The starting design is an antibody Fv modelled against a DUF1330 domain-containing protein from Alphaproteobacteria, sitting mainly on the target's helices.

Target: MPTYIVGDIHISDPASYQAHLPRALATIARFGGRVVAGGGKIDLLEGDPMPERVFIIEFPTADAARRWYQSDDYQEALKTRLSASHGRVFLIEGNEISGAVPVAGLDAGKH

Starting design: VH: QVQLVQSGGGVVQPGRSLKLSCLASGYTITFFIMNWVKQRPGRGLEWIGRINADEGSTHYNQDFKDRFTISRDKSKNTLYLQMNSLRPEDTAVYYCARQLALGLKDWGQGTLVTVSS VL: DIQMTQSPSTLSASVGDRVTITCKASENVNNLVSWYQQKPGKAPKLLIYGASKLQTGVPSRFSGSGSGTDFTLTISSLQPDDFATYYCGQSLSYPLTFGQGTKVEVK

Computed backbone of the complex, before any changes:
């Protein structure tokens, strides 16, 4: 099952944040991930406060996402991202939702 | 619940070797960077080094690089510190720690090593 | 190597006091500083990461501030459980390095 890394952040140093992206993107691809949203326009539909910057990265499995986050190369890029931003980043395991009710019992990413 | 349980300490003579163990439970070590930290009696914290338990890559404090080796066994979910050519100044408590968000979030209980004749 | 210098080395305080501990890095470490609490015979405990981010489960009377080279840990109203030794540590570059510690003890 796919797994998602979601970031909801405030960028305090835009130049440094931009500078880390090529390295971070290369590491994502190496672990089979893809950026499904990053830095796009946000429309707030309900609640507050307005999110400032959101990214969503899809990985084929929870193991791939976890190995990516703790990889040597991403951990070096992380030094810049943590210095240039505040907020939260979390992992959420996906469920099968391809137009049908899930038919097999699983945690997200199990089956 | 994340837990790091340490073992392998004791009293040894100078020049001997000792291997410390750090057994992890509540998570798989291959998903995290694992660290070793030394604390001499009545002194502060001194970083020894770390390993990426998935990739096997290491970084060491230069003061320890020639005598200390960090390794792991993925199948046993266990981190190791091999200490060679031990000296009296290696007498200390040794901690293993899990890194998260560039901080040392979870620590083992510590293992006392005493190097004396 | 980046040196981390804490002050004071020892601090005498009473329950209810506002306690401030400082940590100075020998060169810019951005905001990549963590604060740890250690009681005798126990492992260190992470309080603050990223200079100001409170670790889950840590009481809100603890706060951190600073960036670059100058960092501060503040305990807004000291409690009996807070008598301990505190360490700062930087994680910008290897080797990871810690301050020498600040012992907070009863007045």
């Amino acid at each position: 099952m796919p797994t998602y890394i979601v970031g909801d952040i405030h960028i305090s140093d835009p130049a440094s944040y931009q500078a880390h992206l090529p390295r971070a993107l290369a590491t994502i691809a190496r672990f089979g991930g893809r950026v499904v949203a990053g830095g796009g326009k946000i429309d707030l539909l309900e609640g507050d406060p307005m999110p400032e910057r959101v990214f969503i990265i899809e990985f084929p499995t929870a193991d791939a996402a976890r190995r990516w986050y703790q990889s040597d190369d991403y951990q070096e890029a992380l030094k810049t991202r943590l210095s240039a931003s505040h907020g939260r980043v979390f992992l959420i395991e996906g469920n099968e939702i391809s137009g049908a009710v899930p038919v097999a019992g699983l945690d997200a990413g199990k089956h | 619940q994340v837990q790091l349980v340490q073992s392998g300490g004791g009293v040894v003579q100078p020049g001997r070797s000792l291997k410390l163990s750090c057994l992890a439970s509540g998570y798989t070590i291959t998903f995290f960077i694992m660290n070793w930290v030394k604390q001499r009696p009545g002194r502060g914290l001194e970083w020894i080094g770390r390993i990426n338990a998935d990739e096997g890559s290491t970084h060491y404090n230069q003061d320890f690089k020639d005598r200390f080796t960090i390794s792991r066994d993925k199948s046993k979910n266990t981190l190791y510190l091999q200490m060679n050519s031990l000296r009296p100044e290696d007498t200390a408590v040794y901690y293993c720690a899990r890194q998260l968000a560039l901080g040392l979030k979870d620590w083992g209980q510590g293992t006392l090593v005493t190097v004396s004749s | 190597d980046i040196q981390m210098t804490q002050s004071p080395s020892t601090l005498s305080a009473s329950v209810g006091d506002r306690v401030t501990i400082t940590c100075k890095a020998s060169e810019n470490v951005n905001n990549l500083v963590s604060w740890y609490q250690q009681k005798p015979g126990k492992a260190p405990k992470l309080l603050i990461y990223g200079a100001s981010k409170l670790q889950t489960g840590v009481p809100s009377r603890f706060s951190g501030s600073g960036s670059g080279t100058d960092f501060t840990l503040t305990i807004s109203s000291l409690q009996p459980d807070d008598f301990a030794t505190y360490y700062c540590g930087q994680s910008l570059s290897y080797p990871l390095t810690f301050g020498q510690g600040t012992k907070v003890e009863v007045k």

Binder residues are marked HC (heavy chain) or LC (light chain) and numbered sequentially along each chain; unmarked residues are the target's. CDR-H1 lies against D63, R66, R67, Q70 and Q75, while CDR-H2 makes polar contacts with R67, Q70 and D72. CDR-H3 and the light chain meet the helix running from L78 to S83.

All structures and binding effects here are computed, not measured. Each mutant is built from, and compared with, the best design so far: the incumbent.

## Mutant 1

Consider HC L102F with LC L32P. Does the pair raise, lower or preserve binding?

Prediction: Lowers it sharply. In the incumbent, HC L102 (CDR-H3) rests on L78, K79 and L82, and LC L32 (CDR-L1) on K79. The mutant has no reliable pose, so crowding by the ring or loop distortion by proline is only conjecture.

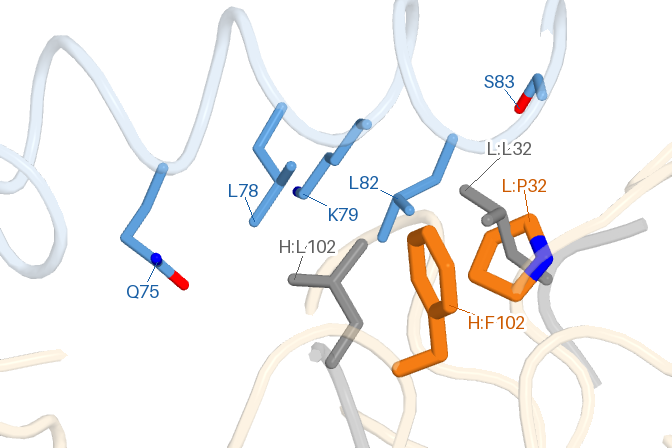
HC L102F and LC L32P overlaid on the earlier pose near K79 and L82, with old side chains gray, new ones orange and target residues blue. These views use one predicted model apiece and draw its polar contacts as dashes; the discussion ignores those that don't recur across predictions.

## Mutant 2

Do HC I29L, Q99L and L102M improve complementarity with the target?

Prediction: Yes, binding improves, making this the incumbent. HC M102 keeps leucine's contacts and adds Q75, perhaps because an unbranched chain adapts to the helix. LC L32 gains L82, and LC N31 hydrogen-bonds to S83. HC 29 still makes no lasting contact and HC 99 only grazes Q70 and Q75, but no substitution is tested alone.

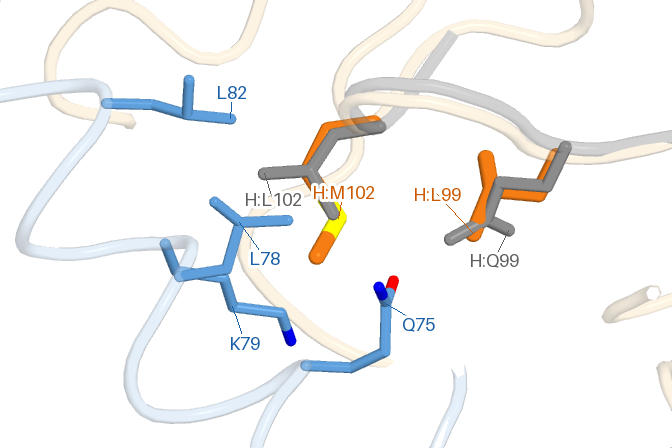
HC L102M and Q99L with Q75, L78, K79 and L82.

## Mutant 3

Is HC D54K with LC L92R best tagged better, worse or tie?

Prediction: Worse, by far. HC D54 (CDR-H2) lies against R67, and the backbone of LC L92 (CDR-L3) hydrogen-bonds to K79. Both substitutions bring positive charge toward positive residues, suggesting repulsion, though no dependable pose emerges to check this.

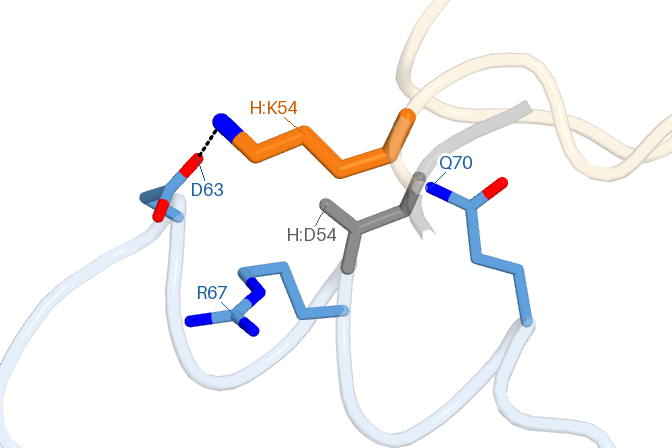
HC D54K with D63, R67 and Q70.

## Mutant 4

Is HC T30E with F32M better than, worse than or the same as the incumbent?

Prediction: Better, and both are kept. Neither CDR-H1 position touches the target consistently before or after, although distant LC K53 now meets H86. Glutamate may suit the nearby arginines, but the contacts do not explain the gain.

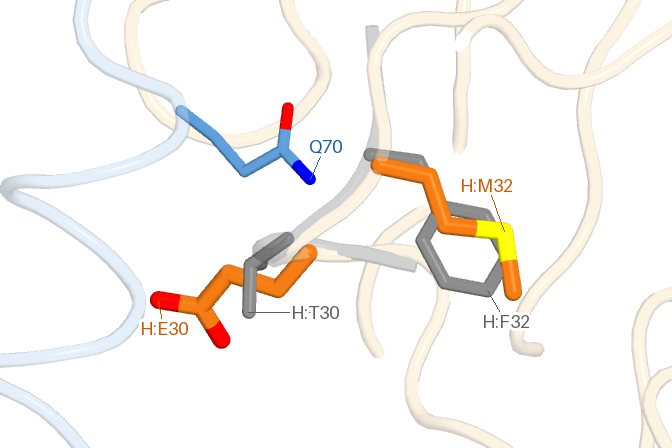
HC T30E and F32M with Q70.

## Mutant 5

Consider LC N30L with S93K. Does binding rise, fall or hold?

Prediction: It roughly holds, and the incumbent stays. Leucine at LC 30 rests on S83 as asparagine does, while LC 93 loses a faint touch on K79. The bond from LC N31 to S83 and the H86 contact also go, at little apparent cost.

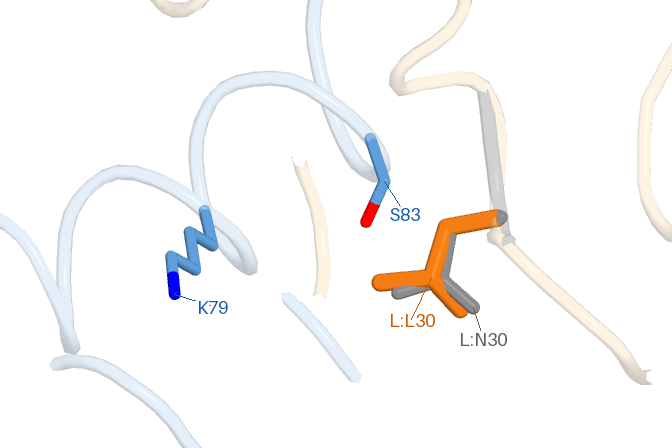
LC N30L with K79 and S83.

## Mutant 6

Do HC M102H and LC L32F improve the fit?

Prediction: No, binding worsens greatly. Histidine keeps only L82, giving up Q75, L78 and K79. Phenylalanine extends to S83, while LC N31 loses its hold there. A polar ring may be a poor replacement for methionine's long nonpolar chain.

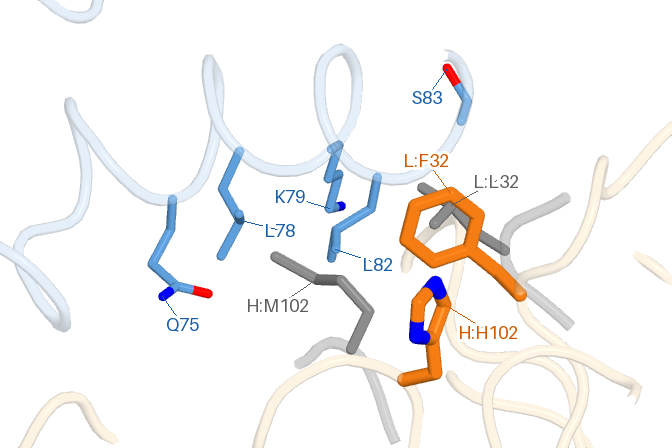
LC L32F and HC M102H with Q75, L78, K79, L82 and S83.

## Mutant 7

Which tag fits LC N30K, L32F and K53R: better, worse or tie?

Prediction: Worse. LC K30 stays against S83, and LC R53 (CDR-L2) trades H86 for a bond to the G87 backbone. LC F32 again reaches S83, while HC M102 loses Q75 and K79, hinting that the ring disturbs its neighbour's packing.

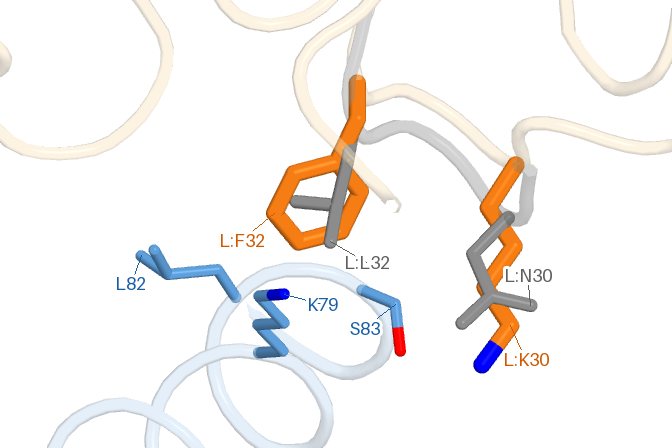
LC L32F and N30K with K79, L82 and S83.

## Mutant 8

Is HC R98L with LC N31Q better, worse or the same?

Prediction: Worse. HC 98 skims Q70 either way. The longer glutamine at LC 31 still bonds to S83, through its backbone, but loses asparagine's bond to the L82 backbone. That loss may outweigh new bonds from LC K53 to the L82 and S85 backbones.

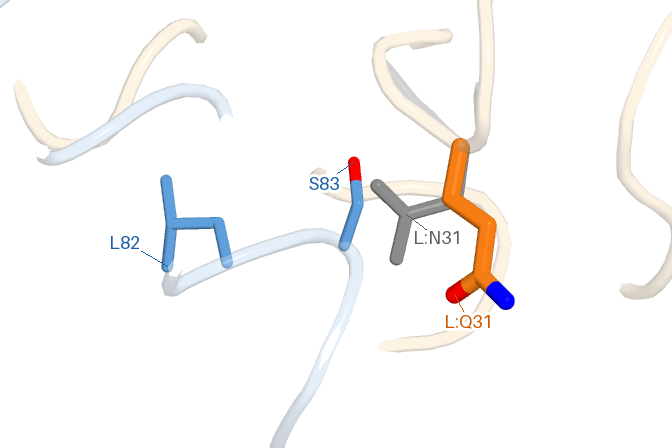
LC N31Q with L82 and S83.

## Mutant 9

Consider HC F31W, HC E55D and LC N31V. Do they raise, lower or preserve binding?

Prediction: They lower it steeply. Tryptophan retains D63, R66 and R67, but the shorter HC D55 lets go of S71 and D72. HC N52 and HC S57 also lose their bonds to D72, and valine cannot replace asparagine's bonds to L82 and S83. New Q70 contacts apparently fail to offset these losses.

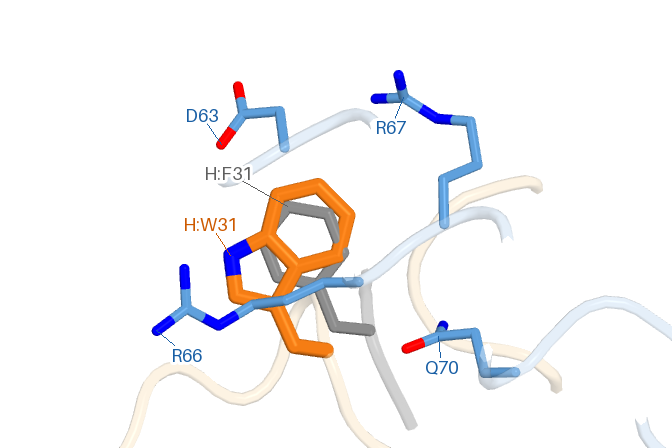
HC F31W with D63, R66, R67 and Q70.

## Mutant 10

Do HC Y27N and LC L32M improve complementarity?

Prediction: No, binding is much worse. HC Y27 (CDR-H1) packs against R66 and hydrogen-bonds to it; the smaller asparagine does neither. LC M32 only brushes K79 and L82, and HC M102 loses Q75 and K79, so both ends of the interface seem to loosen.

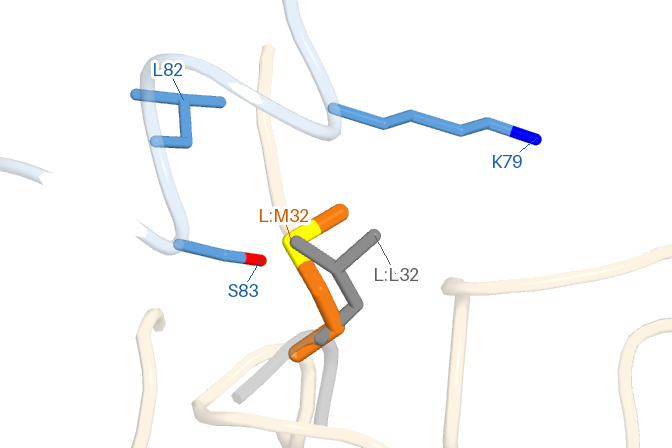
LC L32M with K79, L82 and S83.

## Mutant 11

How would you tag HC D54T with M102T: better, worse or tie?

Prediction: Worse, by a wide margin. HC T54 still touches R67 but offers no opposite charge. HC T102, like histidine, retains only L82, probably for lack of reach. Packing on D63, R66 and D72 also thins.

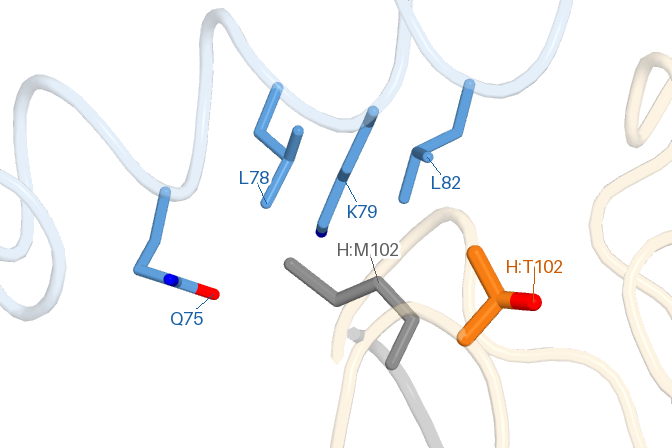
HC M102T with Q75, L78, K79 and L82.

## Mutant 12

Is HC F31V with LC L92P better than, worse than or level with the incumbent?

Prediction: Worse. Phenylalanine spans D63, R66 and R67, whereas valine reaches only R66, and HC E30 now sits near the like-charged D63. Proline preserves the backbone bond to K79, so the lost ring is the likelier cause.

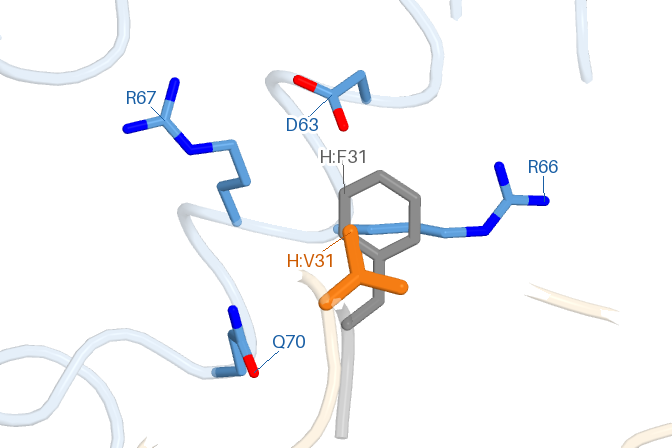
HC F31V with D63, R66, R67 and Q70.

## Mutant 13

Consider HC S57T with LC K53N. Is binding raised, lowered or preserved?

Prediction: Preserved, more or less, so neither is adopted. Threonine keeps a hydroxyl for the bond to D72. Asparagine hardly reaches H86, suggesting that lysine's contact there adds little.

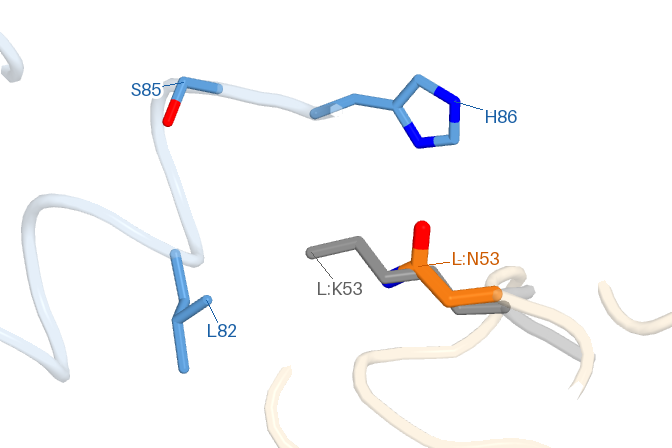
LC K53N with L82, S85 and H86.

## Mutant 14

Do HC G103R and LC K53R improve the fit?

Prediction: Yes, binding improves, and this becomes the incumbent. LC R53 keeps H86 and adds a hydrogen bond to the S85 backbone, while the S83 bond passes from LC N31 to LC N30. HC 103 makes no persistent contact either way. Arginine's extra donors may help, but LC K53R also appears in the poorer mutant 7, so the credit remains uncertain.

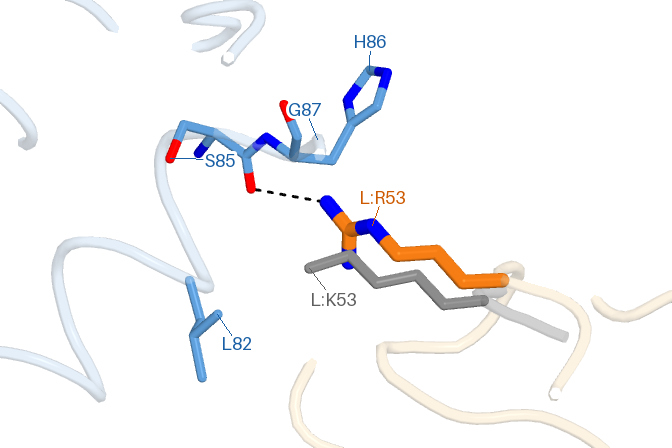
LC K53R with L82, S85, H86 and G87.

## Mutant 15

Which tag suits HC I33M with S57T: better, worse or tie?

Prediction: Tie, so the incumbent stands. Methionine lies against Q75 as isoleucine does, and threonine again bonds to D72. Both preserve their position's chemistry.

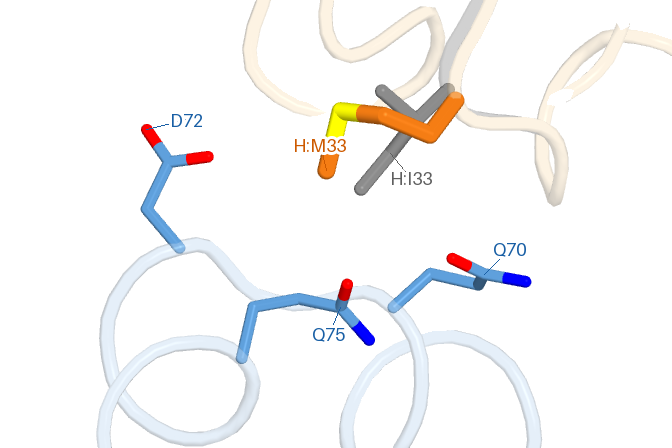
HC I33M with Q70, D72 and Q75.

## Mutant 16

Is the mutant with HC R98K, HC A101M and LC L32I better, worse or the same?

Prediction: Far worse. HC K98 loses a marginal touch on Q70, and HC F31 its backbone bond there. HC M101 presses on L82, which alanine only grazes, but LC I32 makes just glancing contact with K79, L82 and S83. Leucine's shape may matter, though the three effects cannot be separated.

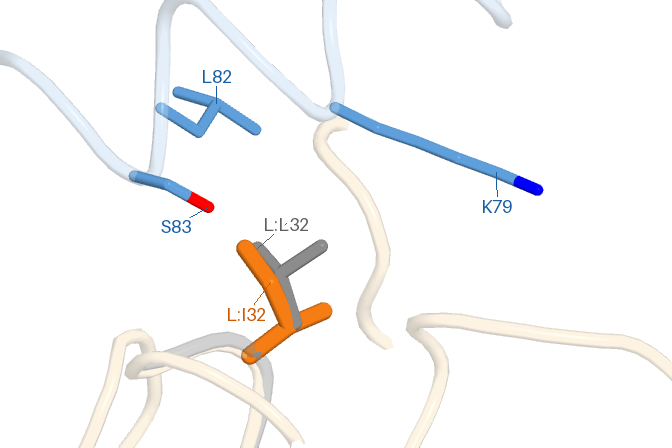
LC L32I with K79, L82 and S83.

## What the target wants

Mutant 14 is the best design, with a confidently modelled interface and far better predicted binding than the start. It carries HC I29L, T30E, F32M, Q99L, L102M and G103R, plus LC K53R.

Final design: VH: QVQLVQSGGGVVQPGRSLKLSCLASGYTLEFMIMNWVKQRPGRGLEWIGRINADEGSTHYNQDFKDRFTISRDKSKNTLYLQMNSLRPEDTAVYYCARLLAMRLKDWGQGTLVTVSS VL: DIQMTQSPSTLSASVGDRVTITCKASENVNNLVSWYQQKPGKAPKLLIYGASRLQTGVPSRFSGSGSGTDFTLTISSLQPDDFATYYCGQSLSYPLTFGQGTKVEVK

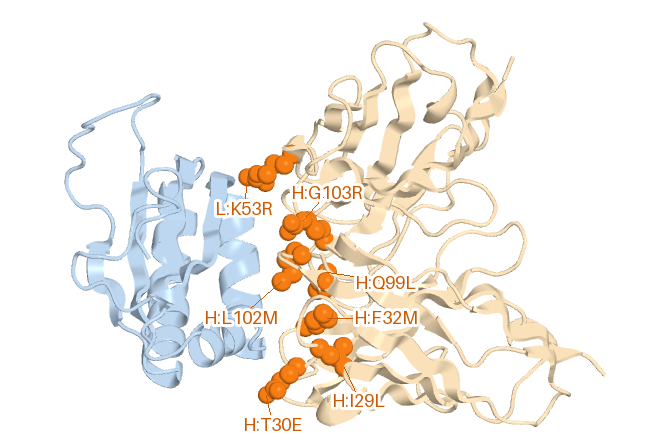
The final complex, target pale blue and binder pale orange, with side chains that differ from the start as orange spheres.

Around R66 and R67, the predictions favor aromatics at HC 27 and HC 31 and acids at HC 30 and HC 54, both of which form salt bridges with R67 in the final model. Around D72, they favor keeping HC R50, HC N52, the reach of HC E55 and a hydroxyl at HC 57.

Along the helix from Q75 to S83, they favor flexible, nonpolar methionine at HC 102, leucine at LC 32 and asparagine at LC 31 to bond the L82 backbone. Arginine at LC 53 suits the strand at S85 and H86, while HC 33 and LC 30 allow some variation.

With the caveat that substitutions always come in groups, the predictions argue against replacing LC L32, putting rings or short polar side chains at HC 102, shrinking the CDR-H1 aromatics, or pointing new positive charge at R67 and K79.